The target is a cupin type-1 domain-containing protein.

Target sequence: MELEFDKQASDARGTILFLKYGKKSINIVEIKKGFARGGHYHTFETKHHVLSGMLEYREKNINTNQETIQTITAPAIITVPPMAAHLLTAITDTMFAEEFGEGYSAIEYPEYRNIVMQKMA

Starting nanobody binder, numbered sequentially along its chain: QVQLQESGGGLVQPGGSLRLSCAASGRITSLSGMSWFRQAPGKEREFVAVAPNPDNPAFYADSVQGRFTVSRDDAKNTVYLQMNSLKPEDTAVYYCAIDSYEGKGWTQIYWGQGTQVTVSA

In silico complex, binder last:
């Protein structure tokens, strides 16, 4: 079983490298200082493996509205529960890896998503 | 790629109404949010409203809740902003923005060039 390159994408937030390992999708994700990514939730658990840098991690359970805000410094693992909207804002240039099984899906959470978009404006 | 064209801005008296339109060319579907931001002179661009995919309700900034209505016509790839009960503080350049899913956790954000709305006695 080999790690395979699929594609990459870039914008002002930085680059995402899309990889596959067997049936798993693995993304290597850059967030340049001052930008954010996320603004959504999943129906399944995800993990973000923070490889370098420092970020603010915001999480809100969409059913209870309970919110937490933490500063995360690499190396770290962020475990995002199902139904938790999340927002990662880079305090310094930051890189993380995320993985999923087959298929990616996400449901937009506008309260956080508009922050991602505003920081790109 | 996607291009956005706003229209419908202008000069209006306080208490008046305007309807903005933003037409998108390209593959814009219910997979992405279509939103409005605004920028007053000397201020940062701020979120106004979003029409997310068809399964989610519209979301508004507190300052426009109850006065503005966002809607979309997916057959025309067009988002609208109905602005009622306009106030001088609504004076700004209004930008439409589309957050388009490109697959595998990637989104691309597109911005229009803006349309001026001026509310003055």
């Amino acid at each position: 079983m080999e790690l395979e390159f699929d594609k990459q994408a870039s914008d002002a937030r930085g680059t995402i490298l899309f990889l596959k390992y067997g049936k798993k999708s693995i993304n290597i994700v850059e967030i340049k200082k001052g930008f954010a990514r996320g603004g959504h939730y999943h129906t399944f658990e995800t993990k973000h493996h923070v490889l370098s840098g420092m970020l603010e991690y915001r999480e809100k359970n969409i059913n209870t509205n309970q919110e937490t805000i933490q500063t995360i410094t690499a190396p770290a693992i962020i475990t995002v529960p199902p139904m938790a909207a999340h927002l990662l804002t880079a305090i310094t240039d930051t890189m993380f890896a995320e993985e999923f099984g087959e298929g990616y899906s996400a449901i937009e959470y506008p309260e956080y998503r508009n922050i991602v978009m505003q920081k790109m404006a | 790629q996607v291009q956005l064209q706003e229209s419908g801005g202008g000069l209006v008296q306080p208490g008046g109404s305007l309807r903005l339109s933003c037409a998108a060319s390209g593959r814009i579907t219910s997979l992405s949010g279509m939103s409005w931001f605004r920028q007053a002179p000397g201020k940062e661009r701020e979120f106004v409203a979003v029409a997310p995919n068809p399964d989610n309700p519209a979301f508004y900034a507190d300052s426009v809740q109850g006065r503005f209505t966002v809607s979309r016509d997916d057959a025309k790839n067009t988002v609208y902003l109905q602005m009622n009960s306009l106030k001088p503080e609504d004076t700004a350049v209004y930008y439409c923005a589309i957050d388009s899913y490109e697959g595998k956790g990637w989104t691309q954000i597109y911005w229009g060039q803006g349309t001026q709305v001026t509310v003055s006695a």

All structures and outcomes here come from computer prediction, and none is measured in an experiment.

Step 1. What happens when the binder's CDR3 changes from tryptophan 106 to valine?

Prediction: The variant underperforms the starting design by a wide margin in silico. Trp106 rests against target Ala9 and Phe18, whereas the valine variant cannot be placed reliably. A small branched side chain probably cannot replace the broad indole surface.

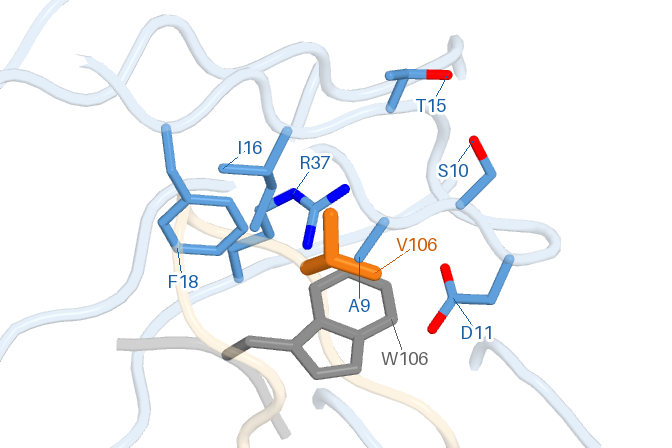
Tryptophan 106 to valine, overlaid near target Ala9, Ile16 and Phe18, with the old side chain gray, the new one orange and target residues blue. The close-ups each come from a single predicted structure, whose polar contacts are dashed; the discussion ignores those that don't recur across predictions.

Step 2. What about aspartate 99 to tryptophan with tryptophan 106 to glutamate, both in CDR3?

Prediction: Predicted binding is greatly reduced. Binder Asp99 forms a salt bridge with target Arg113 and touches Met117, though it lies near the like-charged Glu108. The mutations remove both that charge and the ring beside target Phe18, and no dependable pose emerges. Either could be responsible.

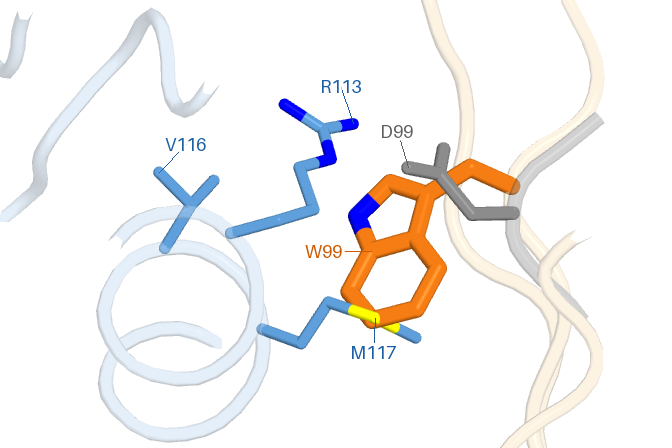
Aspartate 99 to tryptophan, overlaid near target Arg113, Val116 and Met117.

Step 3. How does the binder fare with asparagine 56 to lysine in CDR2 and aspartate 99 to glutamate?

Prediction: It ranks far worse. Binder Asn56 only grazes target Ile107 and Glu108, and glutamate keeps the charge that pairs with Arg113, yet the pose becomes uncertain. Its extra length may matter, but so may the lysine.

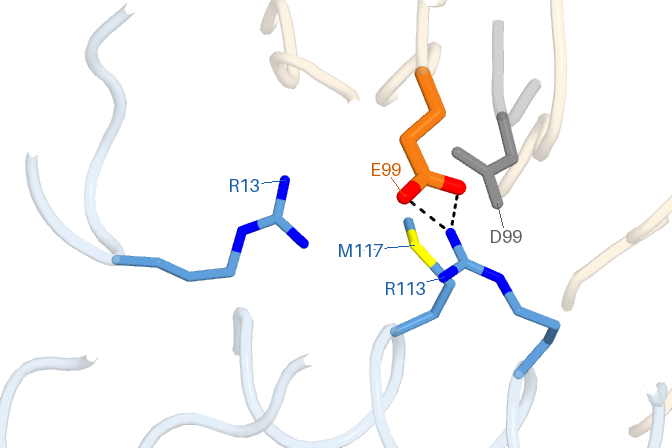
Aspartate 99 to glutamate, near target Arg13, Arg113 and Met117.

Step 4. What follows from tryptophan 106 to threonine with glutamine 108 to arginine?

Prediction: Predicted binding drops sharply, and the binder has no clear placement. Its Gln108 has no lasting target contact to lose. Losing the ring against target Ala9 and Phe18 would fit step 1, although the arginine may contribute.

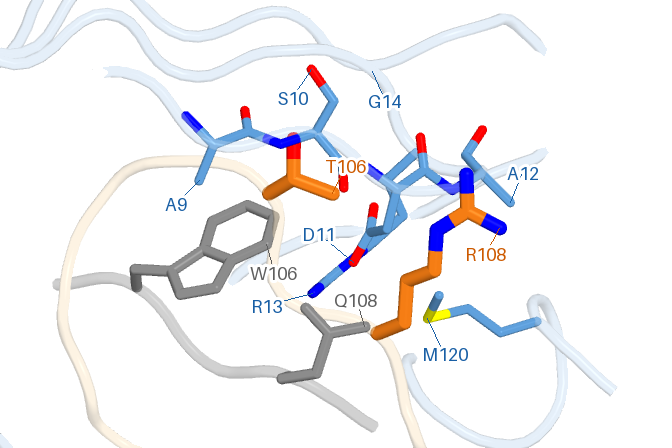
Tryptophan 106 to threonine and glutamine 108 to arginine, overlaid near target Ala9, Asp11 and Arg13.

Step 5. What do serine 35 to asparagine in CDR1 and alanine 97 to isoleucine in CDR3 do?

Prediction: The pair strongly underperforms in silico. Both original binder residues just brush target Met117, and the variant finds no reliable pose. Larger side chains might crowd this spot, but such faint contacts explain little.

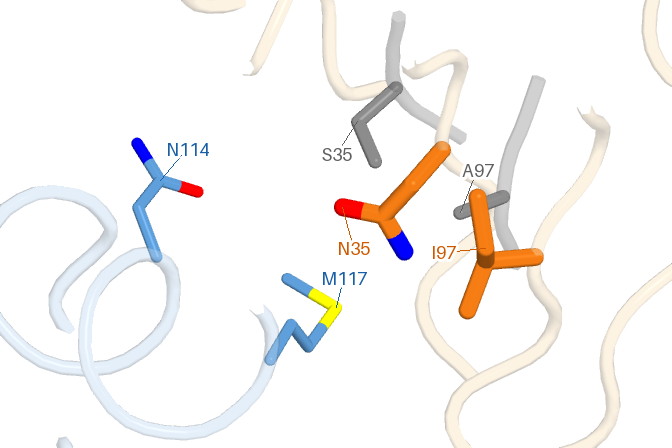
Serine 35 to asparagine and alanine 97 to isoleucine, near target Asn114 and Met117.

Step 6. What is the effect of glycine 105 to serine in CDR3?

Prediction: Predicted binding is greatly improved, and this becomes the best design so far. Binder Gly105 only skims target Tyr104, while Ser105 hydrogen-bonds to target Asn27, as does the backbone of binder Gly103.

The binder's Asp99 gains a salt bridge to target Arg13 and escapes its closeness to Glu108, and its Glu102 pairs with target Lys7. Binder Lys104 gives up target Asp6 and now lies against target Phe100 and Tyr104, while binder Trp106 meets target His40, Glu108 and Arg113. Serine adds a hydroxyl and restricts the backbone, which may settle the loop into this arrangement.

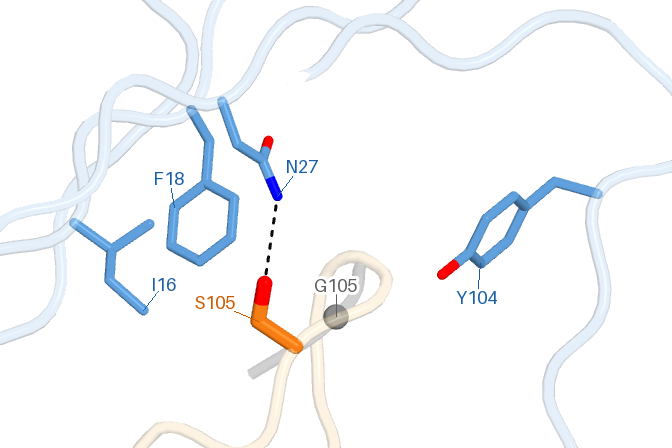
Glycine 105 to serine, near target Phe18, Asn27 and Tyr104.

Step 7. With Ser105 carried forward, what about glycine 103 to aspartate and lysine 104 to tyrosine?

Prediction: This ranks far worse than the best design so far, and its pose is unresolved. The mutations alter the binder glycine whose backbone bonds to target Asn27 and the lysine lying along target Phe100 and Tyr104. The loop may need the flexibility of one or the slender chain of the other.

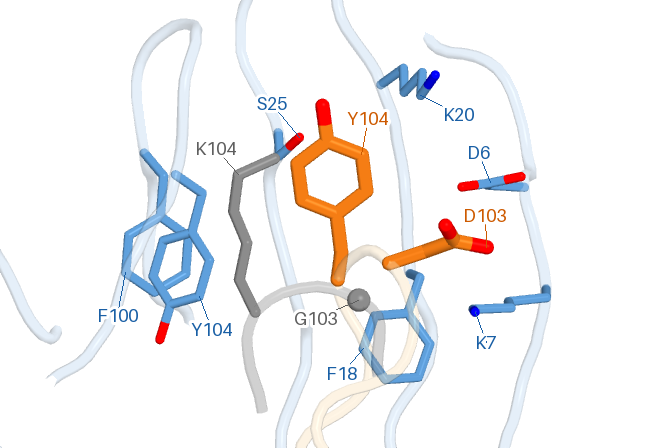
Lysine 104 to tyrosine and glycine 103 to aspartate, near target Lys7, Phe100 and Tyr104.

Step 8. How does serine 105 to aspartate compare?

Prediction: Predicted binding is much reduced. The serine hydrogen-bonds to target Asn27, but the aspartate variant has no trustworthy placement. A carboxylate cannot donate a hydrogen bond as a hydroxyl can, and its charge may be costly to bury.

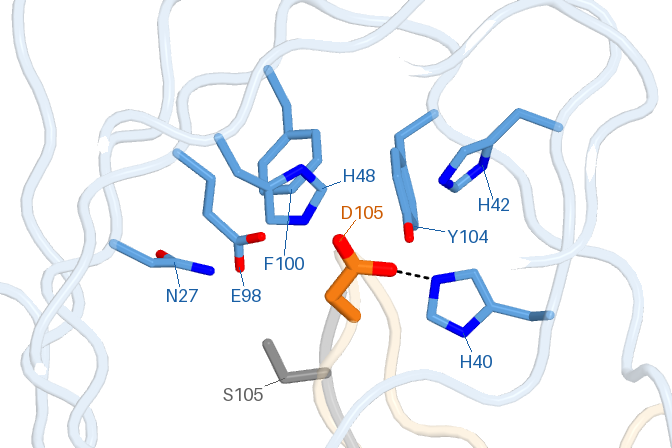
Serine 105 to aspartate, near target Asn27, His40 and Glu98.

Step 9. What does tryptophan 106 to tyrosine do?

Prediction: It underperforms heavily in silico. Binder Trp106 sits against target His40, Glu108 and Arg113, and with tyrosine the pose is no longer well defined. Together with the valine result, this suggests that the size and shape of the indole matter.

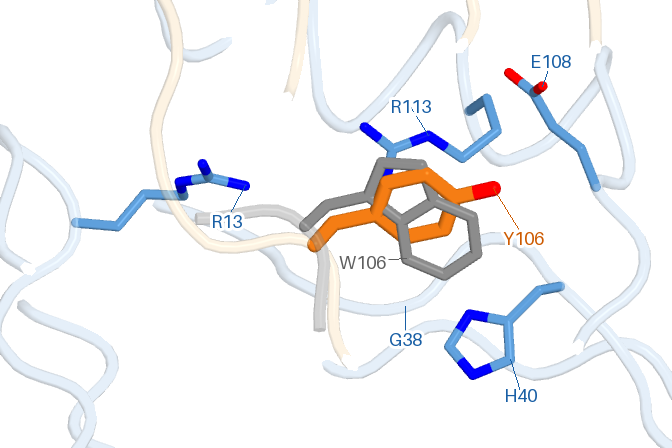
Tryptophan 106 to tyrosine, near target His40, Glu108 and Arg113.

Step 10. And leucine 31 to serine in CDR1 with tryptophan 106 to phenylalanine?

Prediction: The variant ranks much worse and cannot be positioned with confidence. Binder Leu31 makes only glancing contact with target Ala106 and Glu108. The smaller ring at binder position 106 is a plausible cause, though it is not tested alone.

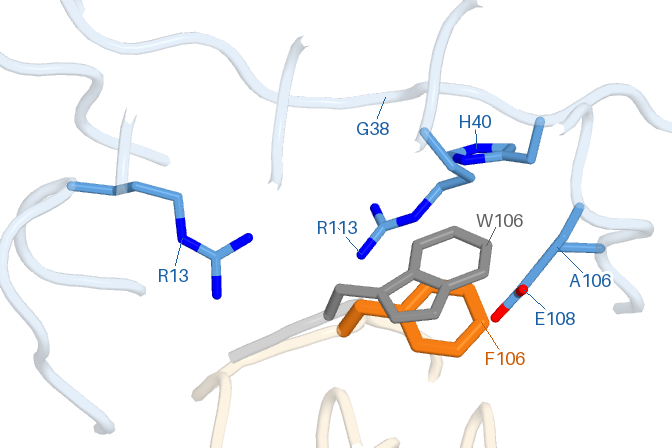
Tryptophan 106 to phenylalanine, near target His40, Glu108 and Arg113.

Step 11. What comes of glycine 33 to histidine in CDR1?

Prediction: Predicted binding falls steeply. Binder Gly33 makes a backbone hydrogen bond to target Glu108, which His33 trades for side-chain contact with Glu108 and Met117. Binder Asn56, Trp106 and Thr107 gain contacts, while binder Phe59 loses target Glu111. The added packing apparently does not make up for what is lost.

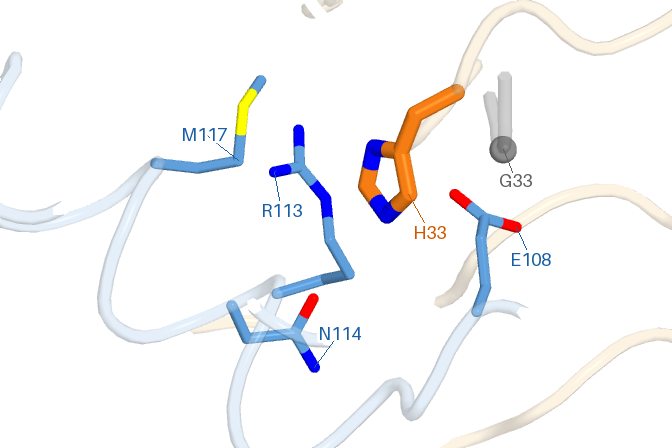
Glycine 33 to histidine, near target Glu108, Arg113 and Met117.

Step 12. What does glycine 103 to aspartate do by itself?

Prediction: It ranks worse. The backbone bond to target Asn27 disappears, and binder Asp103 finds no lasting partner. The pose shifts, with binder Phe37 moving from target Gln118 to Met120 and Ala121, and binder Phe47 leaving Asn114. Glycine may permit a loop shape that aspartate disfavors.

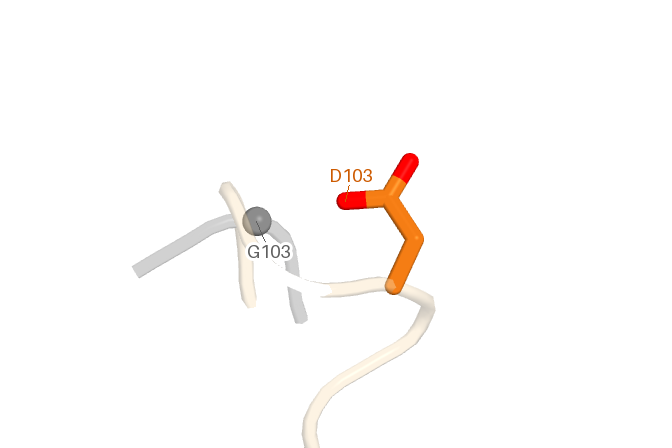
Glycine 103 to aspartate, with the old binder overlaid on the new pose and no target residue near enough to draw.

Step 13. How do aspartate 55 to valine in CDR2 and aspartate 99 to histidine fare?

Prediction: Together they underperform by a large margin in silico. The binder adopts another pose, in which Val55 lacks the contact Asp55 had with target Ile107. Binder His99 merely brushes target Thr43 and Ile107, where Asp99 paired with Arg13 and Arg113. Losing those salt bridges may matter, but the mutations are not separated.

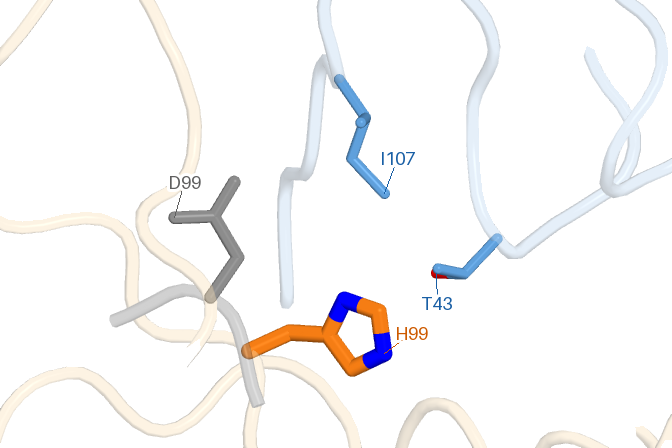
Aspartate 99 to histidine near target Thr43 and Ile107, with the old binder overlaid on the new pose.

Step 14. What about aspartate 99 to glycine with glutamate 102 to histidine?

Prediction: Predicted binding is greatly reduced, and no clear pose remains. These binder acids pair with the target's basic residues, Asp99 with Arg13 and Arg113 and Glu102 with Lys7. Removing both probably weakens the charge match of CDR3.

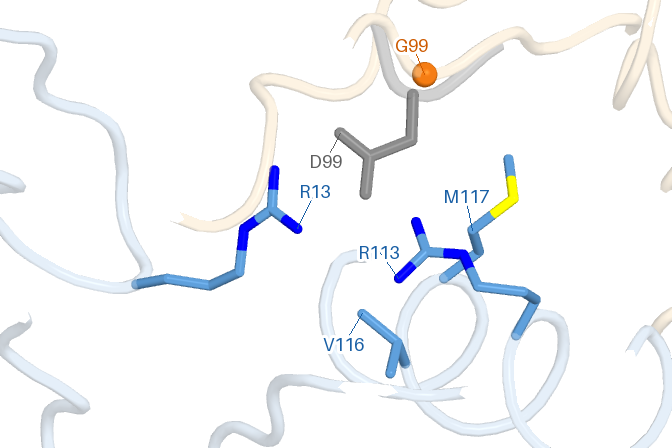
Aspartate 99 to glycine, overlaid near target Arg13, Arg113 and Met117.

Step 15. What results from leucine 31 to tryptophan with isoleucine 109 to tryptophan?

Prediction: The design ranks far worse, with an uncertain placement. Binder Leu31 hardly reaches the target, while Ile109 in CDR3 nestles against target Met117 and Met120. A bulky ring could be too large at either position.

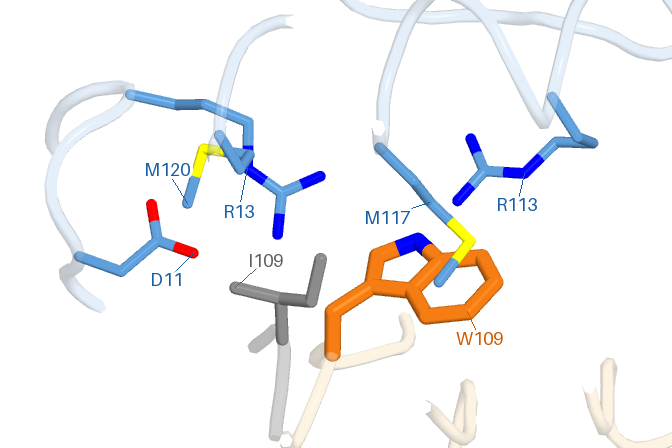
Isoleucine 109 to tryptophan, overlaid near target Asp11, Met117 and Met120.

Step 16. What do proline 52 to tyrosine and asparagine 56 to tyrosine do in CDR2?

Prediction: The pair outperforms the best design so far in silico and is kept. Binder Pro52 has no stable target contact, but Tyr52 lies against target Glu108, Pro110, Arg113 and Asn114 and hydrogen-bonds to the backbone of the last two. Binder Tyr56 gives up the asparagine's bond to the target Glu108 backbone, keeps Pro110 and adds Glu111.

Framework contacts also move, with binder Phe37 reaching target Met120 and Ala121 and binder Phe47 meeting Gln118. Flat rings with polar tips plausibly suit this partly polar helix, though neither tyrosine can be credited alone.

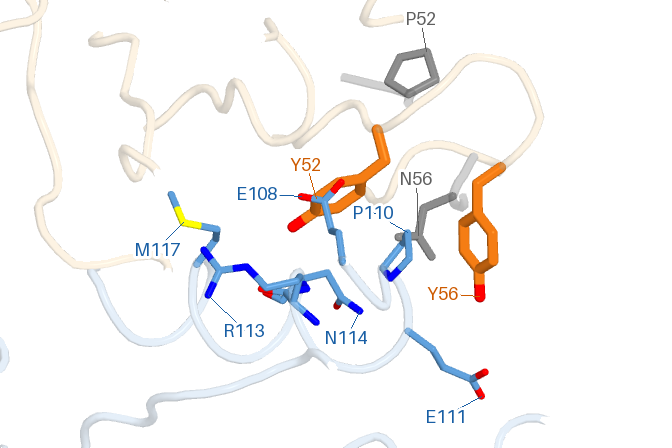
Proline 52 to tyrosine and asparagine 56 to tyrosine near target Pro110, Arg113 and Asn114, with the old binder overlaid on the new pose.

The best design overall carries glycine 105 to serine, proline 52 to tyrosine and asparagine 56 to tyrosine. It ranks far better than the start, and its interface is predicted with confidence.

Final sequence: QVQLQESGGGLVQPGGSLRLSCAASGRITSLSGMSWFRQAPGKEREFVAVAYNPDYPAFYADSVQGRFTVSRDDAKNTVYLQMNSLKPEDTAVYYCAIDSYEGKSWTQIYWGQGTQVTVSA

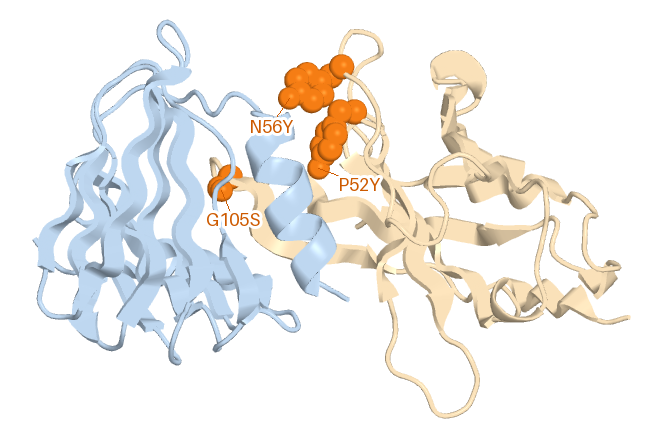
The final complex, with the target pale blue, the binder pale orange and side chains that differ from the start as orange spheres.

Against this target, the predictions favor a binder that covers the helical stretch from Pro110 to Met120. Binder Tyr52, Tyr56 and Phe59 supply rings around target Pro110, while binder Phe37 and Ile109 give nonpolar contact with the target methionines.

In CDR3, they favor tryptophan at 106, against target His40, Glu108 and Arg113, and a small neutral hydroxyl at 105, although the serine's bond to target Asn27 is not evident in the final model. Aspartate at binder position 99 suits target Arg13 and Arg113 despite the nearby Asp11, but it is never mutated alone.

The predictions argue against smaller side chains at binder position 106, aspartate at 103 or 105, and histidine in place of Gly33. Less certainly, they disfavor stripping the acids from CDR3 or adding bulk at binder positions 35, 97 and 109, beside target Met117.